Two-Helix Minibinder Against a BamE-Domain Protein: Worked Problems in Interface Design

The target is an outer membrane protein assembly factor BamE domain-containing protein from Azohydromonas; BamE proteins belong to the machinery that inserts proteins into the bacterial outer membrane. Every structure here, and every judgement about binding, comes from computation and not from an experiment.

Target sequence: MANPSRWGAALGGAAIALAALVGCDAARVARLQVGVSTEADVRREFGEPASVVDEPDGARTFEYPRQPEGQENWFITLGPDGRLREIRQVLTPVHFARIVPGMDKAEVRRTLGRPAAARTFALQPDEVWEWRYADGGQALMFSVSFDADGRVRSTASGNDPRYERGGPSTQ

The starting design is a 72-residue minibinder with two helices. Helix 1 is rich in lysine and isoleucine, while helix 2 is more mixed, with tyrosines, leucines and acidic residues. Its predicted placement on the target is not settled, so no contact can be assigned to any of its residues.

Starting design: NKIIKTLKKIIKTLKKNIKTLKKIIKIFKKNMGGSKADQQQLDSLYGKLYQNLGEYDEAEAILKEELEAAAQ

The predicted pose of the binder on its target:
Amino acid sequence: MANPSRWGAALGGAAIALAALVGCDAARVARLQVGVSTEADVRREFGEPASVVDEPDGARTFEYPRQPEGQENWFITLGPDGRLREIRQVLTPVHFARIVPGMDKAEVRRTLGRPAAARTFALQPDEVWEWRYADGGQALMFSVSFDADGRVRSTASGNDPRYERGGPSTQ
Amino acid sequence: NKIIKTLKKIIKTLKKNIKTLKKIIKIFKKNMGGSKADQQQLDSLYGKLYQNLGEYDEAEAILKEELEAAAQ
């Protein structure tokens, strides 16, 4: 029979697993305050950014990609005054709606961040970028196809193939 | 070889699905309005197309490996 410490560990494990599923990043966001938090606070919470982009108005945007293993890409913008201006999780329907035909690859990259994959298909030559994301607890895939000129042709959405087959090892 | 036979059946079905999805998307684009719901449906149709395209490529790669192994 399991001892009492296993029950405590099971409850603790469930809480940790739930935070991991809905994101440790959500807790990090909750500890930051727009207009108050500084660059030091952002770096303490999220760590070193994968890249820093200078904005035309003197702001700076820190990128924290969680692709391909995760379901999020974070952009955190500090205003010219060094104060947190904006925290964005860009892999959401609101941001996907901004991807329209005619956008080039650089615009898509700036909007959604690092994709999980870039693919071509034997039966359809368009280059397709894929992002993994979650919506209402469902693991999903958003895709953008590009024509020969590198301009958005179409968008697509569907289930994340990793989870449709019951995980990588079950089929 | 049973695995090779099964893979060939899967590939044939995927080709048929891809062809059908391309037709459905073409017809839907001609008849859709400008609503958010219509755009969401179009995105879903493309999602199914890309899923089948990816599964086709995976099945073709596996079939190629099995045929090479059987030739040994």
């Amino acid at each position: 029979m399991a001892n009492p410490s296993r029950w405590g560990a099971a409850l603790g494990g469930a809480a940790i697993a739930l935070a991991a599923l809905v994101g440790c990043d959500a807790a990090r966001v909750a500890r930051l305050q727009v207009g108050v938090s500084t660059e030091a606070d952002v770096r303490r919470e999220f760590g070193e950014p994968a890249s820093v982009v200078d904005e035309p108005d003197g702001a700076r945007t820190f990128e924290y990609p969680r692709q391909p293993e995760g379901q999020e890409n974070w952009f955190i913008t500090l205003g010219p005054d060094g104060r947190l201006r904006e925290i964005r999780q860009v892999l959401t329907p609101v941001h996907f709606a901004r991807i329209v035909p005619g956008m080039d690859k650089a615009e898509v990259r700036r909007t959604l961040g690092r994709p999980a994959a870039a693919r071509t298909f034997a039966l359809q030559p368009d280059e397709v970028w894929e992002w993994r994301y979650a919506d209402g607890g469902q693991a999903l895939m958003f895709s953008v196809s590009f024509d020969a000129d590198g301009r958005v042709r179409s968008t697509a959405s569907g289930n994340d193939p990793r989870y449709e087959r019951g995980g990588p090892s079950t089929q | 070889n049973k695995i090779i036979k099964t893979l060939k059946k899967i590939i044939k079905t995927l080709k048929k699905n891809i062809k059908t999805l391309k037709k459905i998307i073409k017809i839907f684009k001609k008849n859709m309005g400008g609503s958010k719901a219509d755009q969401q449906q179009l995105d879903s149709l493309y999602g199914k197309l890309y899923q089948n395209l990816g599964e086709y490529d995976e099945a073709e790669a596996i079939l190629k490996e099995e045929l090479e192994a059987a030739a040994q």

Each problem applies its edits to the reference, the best design so far. Edits are kept only when the variant replaces it.

1. Problem: Gly47 to Ser and Tyr50 to His are made together, both in helix 2. The first adds a small polar side chain; the second swaps a phenol ring for a smaller imidazole. Neither old residue has an assignable contact. Does the pair help? Solution: Predicted binding is reduced, and the reference stays. The variant has no reliable placement either, so the contacts cannot say which edit matters.

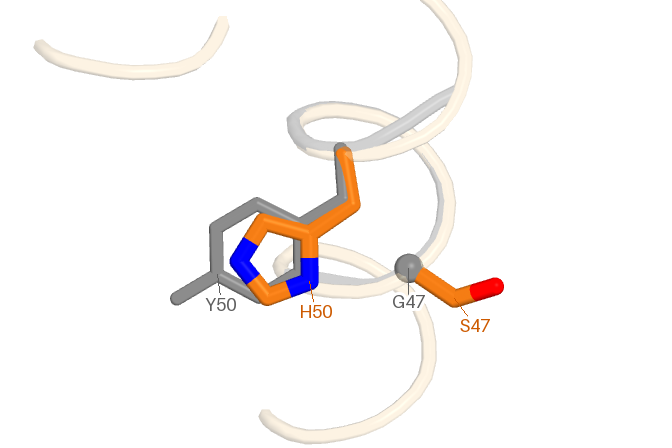
Tyr50 to His and Gly47 to Ser, old side chains gray and new ones orange, with the old binder laid onto the new pose and no target residue (blue) close enough to be drawn. The close-ups each come from a single predicted structure, whose polar contacts are dashed; the description keeps to bonds found in a majority of the models.

2. Problem: In helix 2, Leu49 to Val trims a nonpolar side chain, and Gly54 to Ala adds a methyl group. Neither old residue has a contact that can be trusted. What does the variant gain or lose? Solution: It scores below the reference in the prediction and is dropped. Its position on the target remains uncertain, and nothing at the interface explains the result.

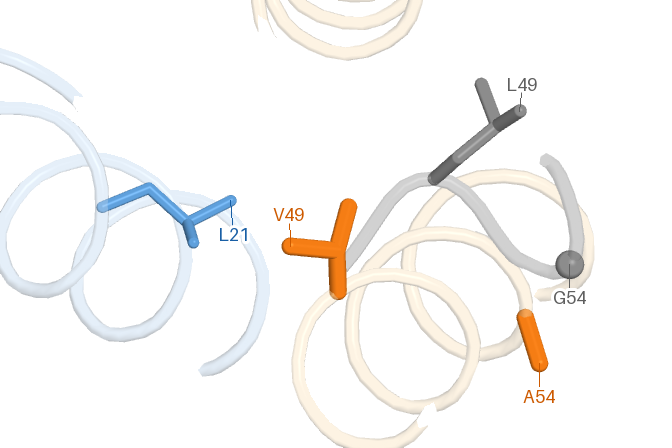
Gly54 to Ala and Leu49 to Val, with the old binder laid onto the new pose and the target's Leu21 drawn.

3. Problem: Tyr50 to Leu is tried alone. It replaces an aromatic ring and its hydroxyl with a branched, wholly nonpolar side chain. The partners of Tyr50 are still undefined. Is an aliphatic residue a fair substitute? Solution: The variant comes out behind in the prediction, so Tyr50 stays. With no dependable pose before or after, the cause is open.

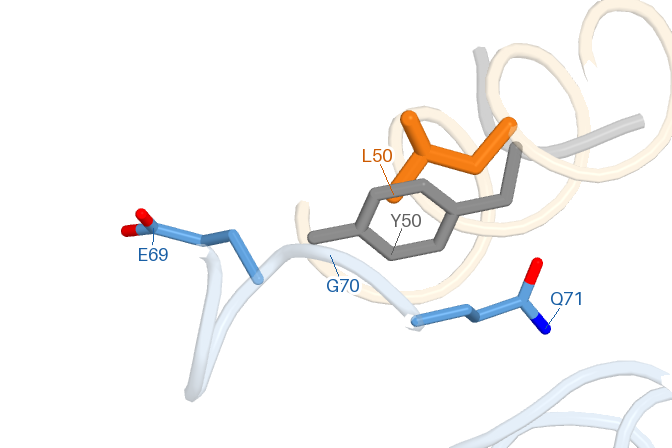
Tyr50 to Leu, with the old binder laid onto the new pose and the target's Glu69, Gly70 and Gln71 drawn.

4. Problem: Lys15 to Arg, in helix 1, keeps the positive charge. Tyr50 to Phe, in helix 2, keeps the ring but removes the hydroxyl. Neither old residue has a defined partner. Do these conservative edits pay? Solution: The pair is predicted to weaken binding, and the reference is unchanged. The two effects cannot be separated, and the unsettled pose offers no explanation.

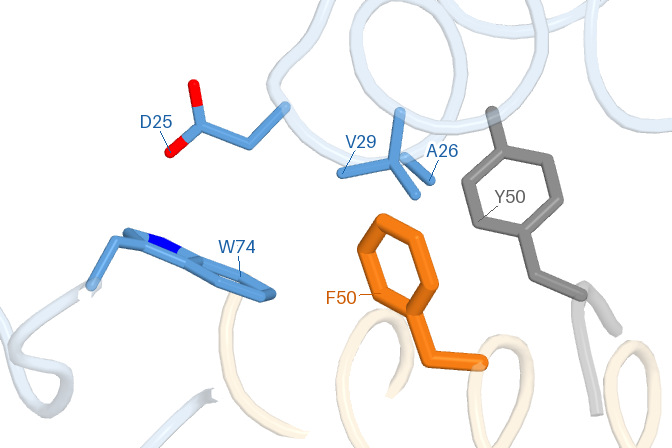
Tyr50 to Phe, with the old binder laid onto the new pose and the target's Asp25, Ala26, Val29 and Trp74 drawn.

5. Problem: Two acidic residues of helix 2 change at once. Asp43 to Ser leaves a small neutral side chain, and Glu58 to Lys reverses a charge. Neither acid has an established contact. Does a less acidic helix 2 do better? Solution: No; the variant scores below the reference in the prediction. Without a trustworthy pose, the drop cannot be assigned to either site.

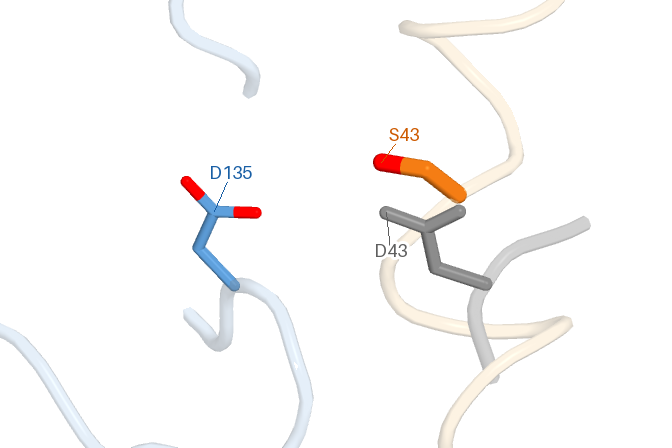
Asp43 to Ser, with the old binder laid onto the new pose and the target's Asp135 drawn.

6. Problem: Tyr46 to Phe removes a hydroxyl, while Leu53 to Tyr brings in a larger ring that carries one. Both sites are in helix 2, and neither has a known partner. What is the combined effect? Solution: Predicted binding is reduced and both edits are discarded. The new model is no better placed, so the contacts are silent on the reason.

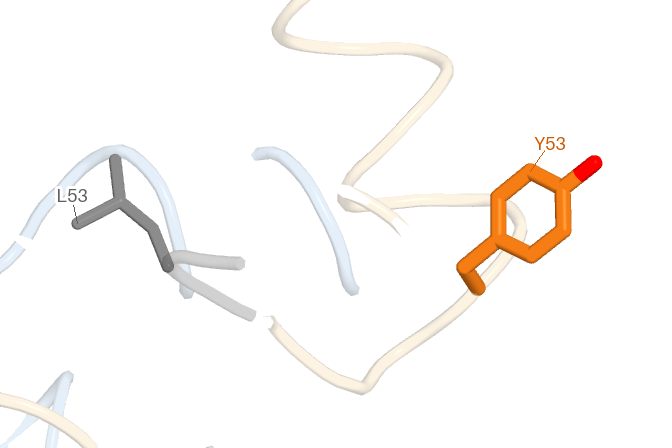
Leu53 to Tyr, with the old binder laid onto the new pose and no target residue close enough to be drawn.

7. Problem: Lys22 to Phe, in helix 1, exchanges a long charged chain for a nonpolar ring. Asp43 to Asn, in helix 2, removes a charge at almost constant size. No contact is assigned to either old residue. Does the pair improve the design? Solution: The variant is predicted to destabilize the complex relative to the reference, which stays. No firm interface appears, and neither edit can be blamed alone.

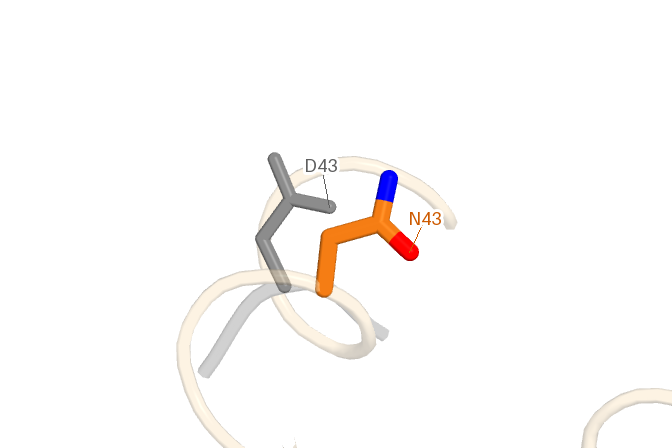
Asp43 to Asn, with the old binder laid onto the new pose and no target residue close enough to be drawn.

8. Problem: Two lysines of helix 1 are edited. Lys22 to Arg keeps the positive charge with a different head group, and Lys29 to Glu reverses the charge. Neither lysine has a defined partner. What happens? Solution: Predicted binding is improved by a large margin, and both edits enter the reference. The complex now has a confident pose in which Arg22 hydrogen-bonds to the target's Gln124 and to the backbone of Leu123. Glu29 has no lasting contact. Arginine's capacity for several hydrogen bonds probably suits this spot, but the edits came together, so their shares are unknown.

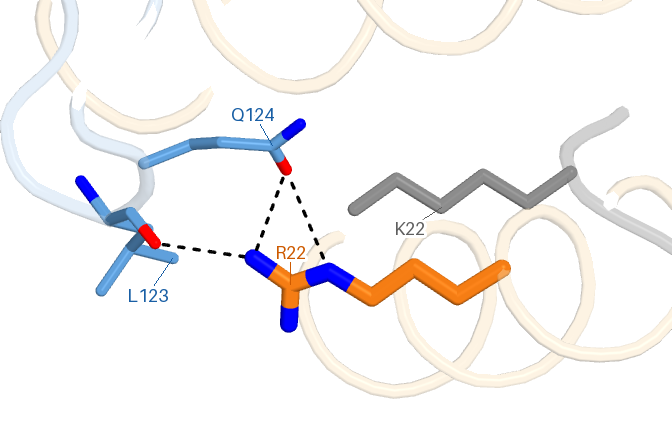
Lys22 to Arg, with the target's Leu123 and Gln124 drawn.

9. Problem: With a pose to read, Gln39 at the start of helix 2 is seen to make only slight contact with the target's Pro101 and Arg153. Gln39 to Ala cuts away its polar end. How much can so light a contact matter? Solution: The variant comes out far behind in the prediction, losing the confident pose, and Gln39 stays. Contacts this slight do not explain so large a fall.

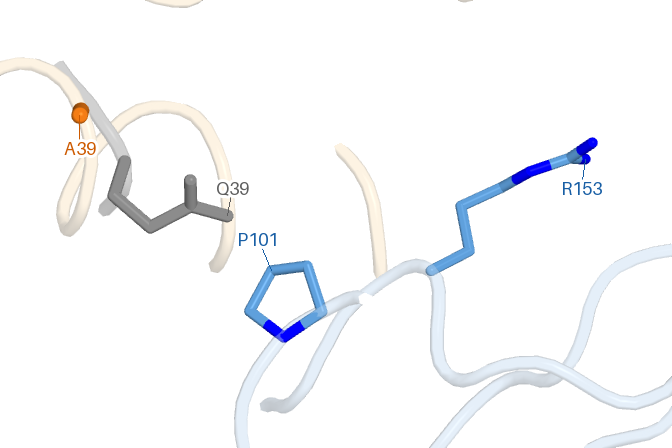
Gln39 to Ala, with the variant laid onto the earlier design's pose and the target's Pro101 and Arg153 drawn.

10. Problem: In helix 2, Asp43 lies against the target's Ser154 and Thr155, and Leu53 against Phe121, Leu123 and Gln124. Asp43 to Asn removes a charge; Leu53 to Glu adds one. Where does the balance fall? Solution: The pair is predicted to weaken binding greatly, and the reference holds. No reliable interface survives. A charge placed near Phe121 and Leu123 is a plausible cause, though this variant does not isolate it.

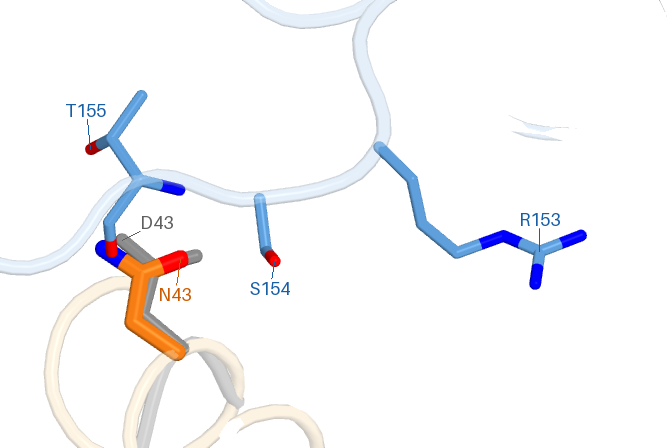
Asp43 to Asn, with the variant laid onto the earlier design's pose and the target's Arg153, Ser154 and Thr155 drawn.

11. Problem: Tyr50 now has clear partners. It rests against the target's Phe121, Asp126, Val128 and Ser145, and hydrogen-bonds to Asp126 and Ser145. Can Tyr50 to His, tried alone, do the same work? Solution: Predicted binding is sharply reduced, and Tyr50 is kept. The confident pose disappears. Histidine is aromatic and polar but smaller and without the phenol hydroxyl, so it probably cannot replace both kinds of contact.

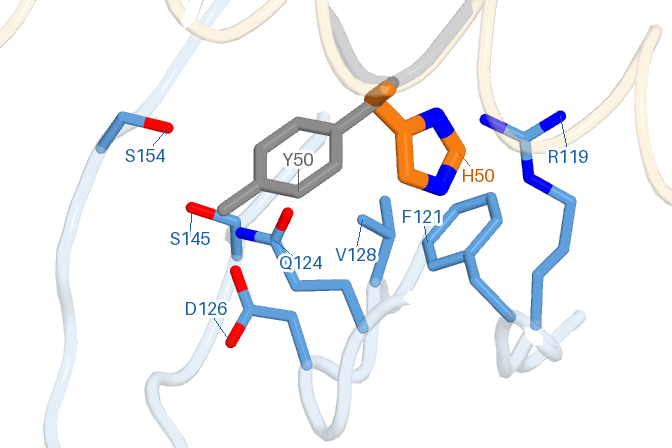
Tyr50 to His, with the variant laid onto the earlier design's pose and the target's Arg119, Phe121, Gln124, Asp126, Val128, Ser145 and Ser154 drawn.

12. Problem: Asp43 to Asn returns, this time alone. The aspartate sits against the target's Ser154 and Thr155, with no hydrogen bond assigned. What does the neutral amide do by itself? Solution: The variant scores above the reference in the prediction, a plain gain, and Asn43 is carried forward. It keeps both neighbours and adds a hydrogen bond to the backbone of Thr155. An uncharged amide probably suits this polar patch better than a carboxylate.

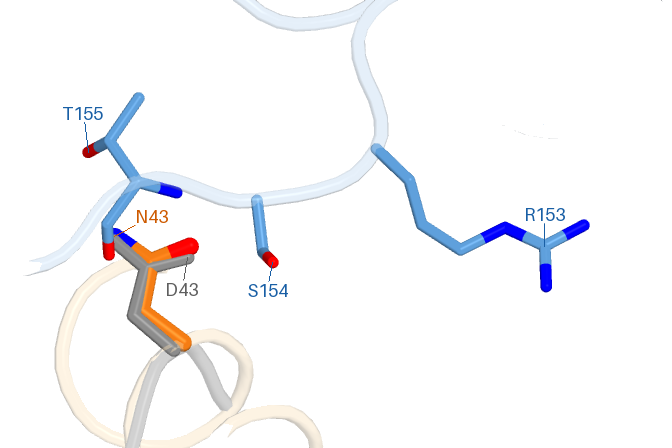
Asp43 to Asn, with the target's Arg153, Ser154 and Thr155 drawn.

13. Problem: Thr20 to Tyr, in helix 1, adds a large ring, and Ala70 to Glu, near the end of helix 2, adds a negative charge. Neither old residue holds a stable contact with the target. Does either addition find a use? Solution: Predicted binding is essentially unchanged, so the reference is left alone. Neither new side chain gains a lasting contact, which fits the flat result.

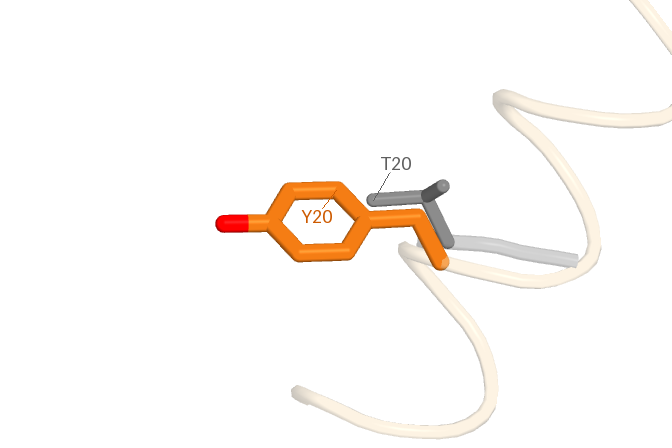
Thr20 to Tyr, with no target residue close enough to be drawn.

14. Problem: Gln39 to Ser shortens the side chain that lightly meets the target's Pro101 and Arg153 but leaves it polar. Ala61 to Lys, further along helix 2, adds a charge where no steady contact exists. Is the pair tolerated? Solution: It is predicted to destabilize the complex strongly, and neither edit is kept. The confident pose is lost. The old contacts are too small to account for this, and the two edits cannot be told apart.

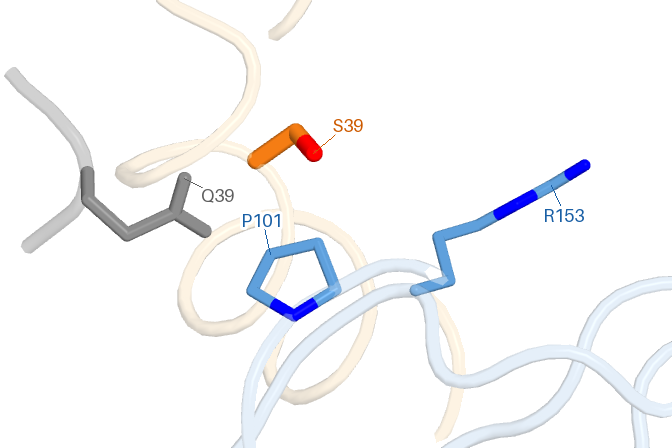
Gln39 to Ser, with the variant laid onto the earlier design's pose and the target's Pro101 and Arg153 drawn.

15. Problem: Tyr46 rests on the target's Arg153 and Ser154, and Leu53 on Phe121, Leu123 and Gln124. Tyr46 to Trp enlarges the aromatic group, while Leu53 to Val shortens the aliphatic one. Does the exchange work? Solution: The variant falls far below the reference in the prediction, which keeps Tyr46 and Leu53. No dependable pose remains. A bulkier ring at one site and a smaller side chain at the other may both fit poorly, but their effects are not separated.

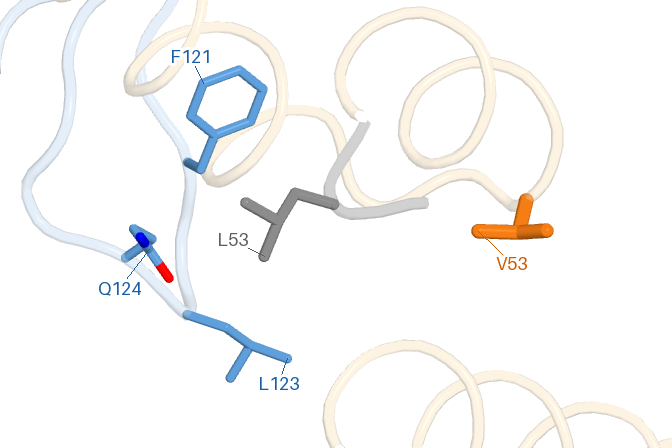
Leu53 to Val, with the variant laid onto the earlier design's pose and the target's Phe121, Leu123 and Gln124 drawn.

16. Problem: Gly47 to Asp and Ala59 to Tyr are made together in helix 2. Neither old residue has a stable contact with the target. What might an acid and a ring contribute? Solution: The pair is predicted to strengthen binding, a plain gain, and both edits join the reference. Asp47 now lies against the target's Ala156, while Tyr59 finds no steady partner. Having a side chain at position 47 may help by adding contact, but the credit stays shared.

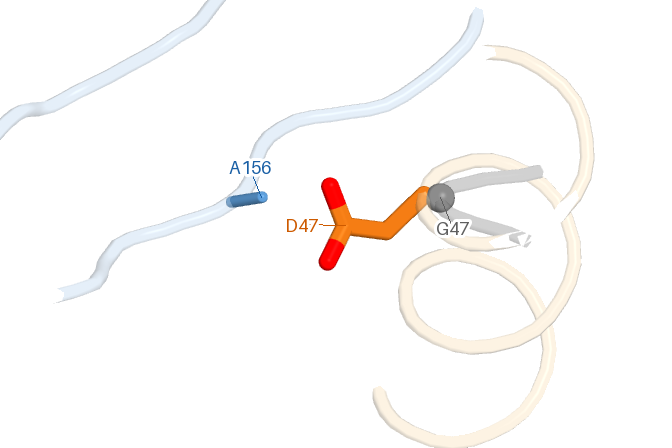
Gly47 to Asp, with the target's Ala156 drawn.

17. Problem: Lys15, in helix 1, just reaches the target's Leu123, and Gln39 lightly meets Pro101 and Arg153. Lys15 to Leu removes a charge, and Gln39 to Tyr adds a bulky ring. Do larger nonpolar surfaces help here? Solution: Predicted binding is greatly reduced, and the reference stands. The confident pose is gone, and the modest old contacts do not show why.

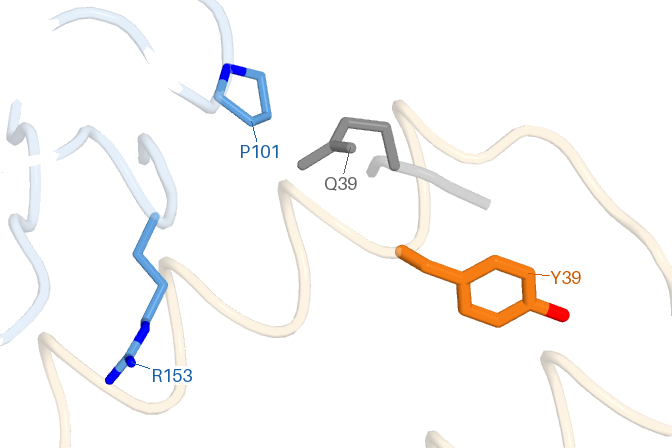
Gln39 to Tyr, with the variant laid onto the earlier design's pose and the target's Pro101 and Arg153 drawn.

The best design overall is therefore the variant from problem 16. It differs from the start by Lys22 to Arg, Lys29 to Glu, Asp43 to Asn, Gly47 to Asp and Ala59 to Tyr, and its predicted binding is far better.

Final design: NKIIKTLKKIIKTLKKNIKTLRKIIKIFEKNMGGSKADQQQLNSLYDKLYQNLGEYDEYEAILKEELEAAAQ

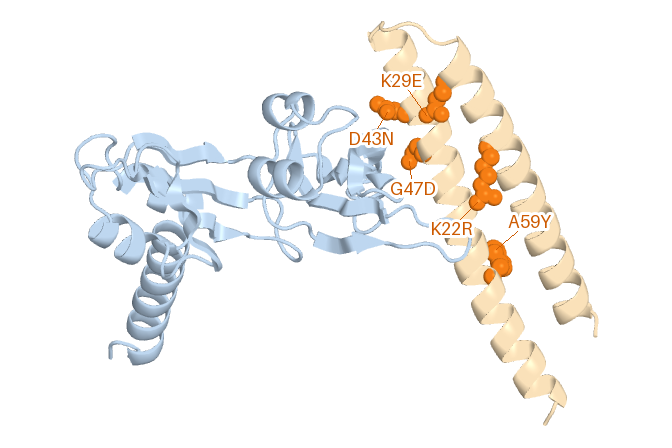
The whole final complex, target pale blue and binder pale orange, with the side chains that differ from the start as orange spheres.

What does this target want from a binder? The predictions favor a helix 2 that carries most of the interface, with support from helix 1. At position 50 they favor tyrosine, whose ring and hydroxyl together suit the target's Phe121, Val128, Asp126 and Ser145; histidine alone fails there, and leucine and phenylalanine also did worse, though before the pose was settled. Position 53 seems to want leucine against Phe121 and Leu123. Tyrosine, glutamate and valine all fared worse there, but always beside a second edit.

Position 43 favors a neutral amide facing Ser154 and Thr155, the clearest single gain. Position 22 appears to suit arginine, which reaches Gln124 and the backbone of Leu123, and position 47 may suit aspartate beside Ala156; both arrived with partner edits. Tyr46, against Arg153 and Ser154, is best left alone, with the same caution. So is Gln39, for reasons the contacts do not reveal. Tyr56, near Leu123, and Asp57, which hydrogen-bonds to the backbone of Ala122, complete the modelled interface but were never varied.

The predictions advise against giving up Tyr50's hydroxyl or ring, and against placing a charge at position 53. They also suggest expecting little from edits at positions that do not touch the target, such as 20 and 70.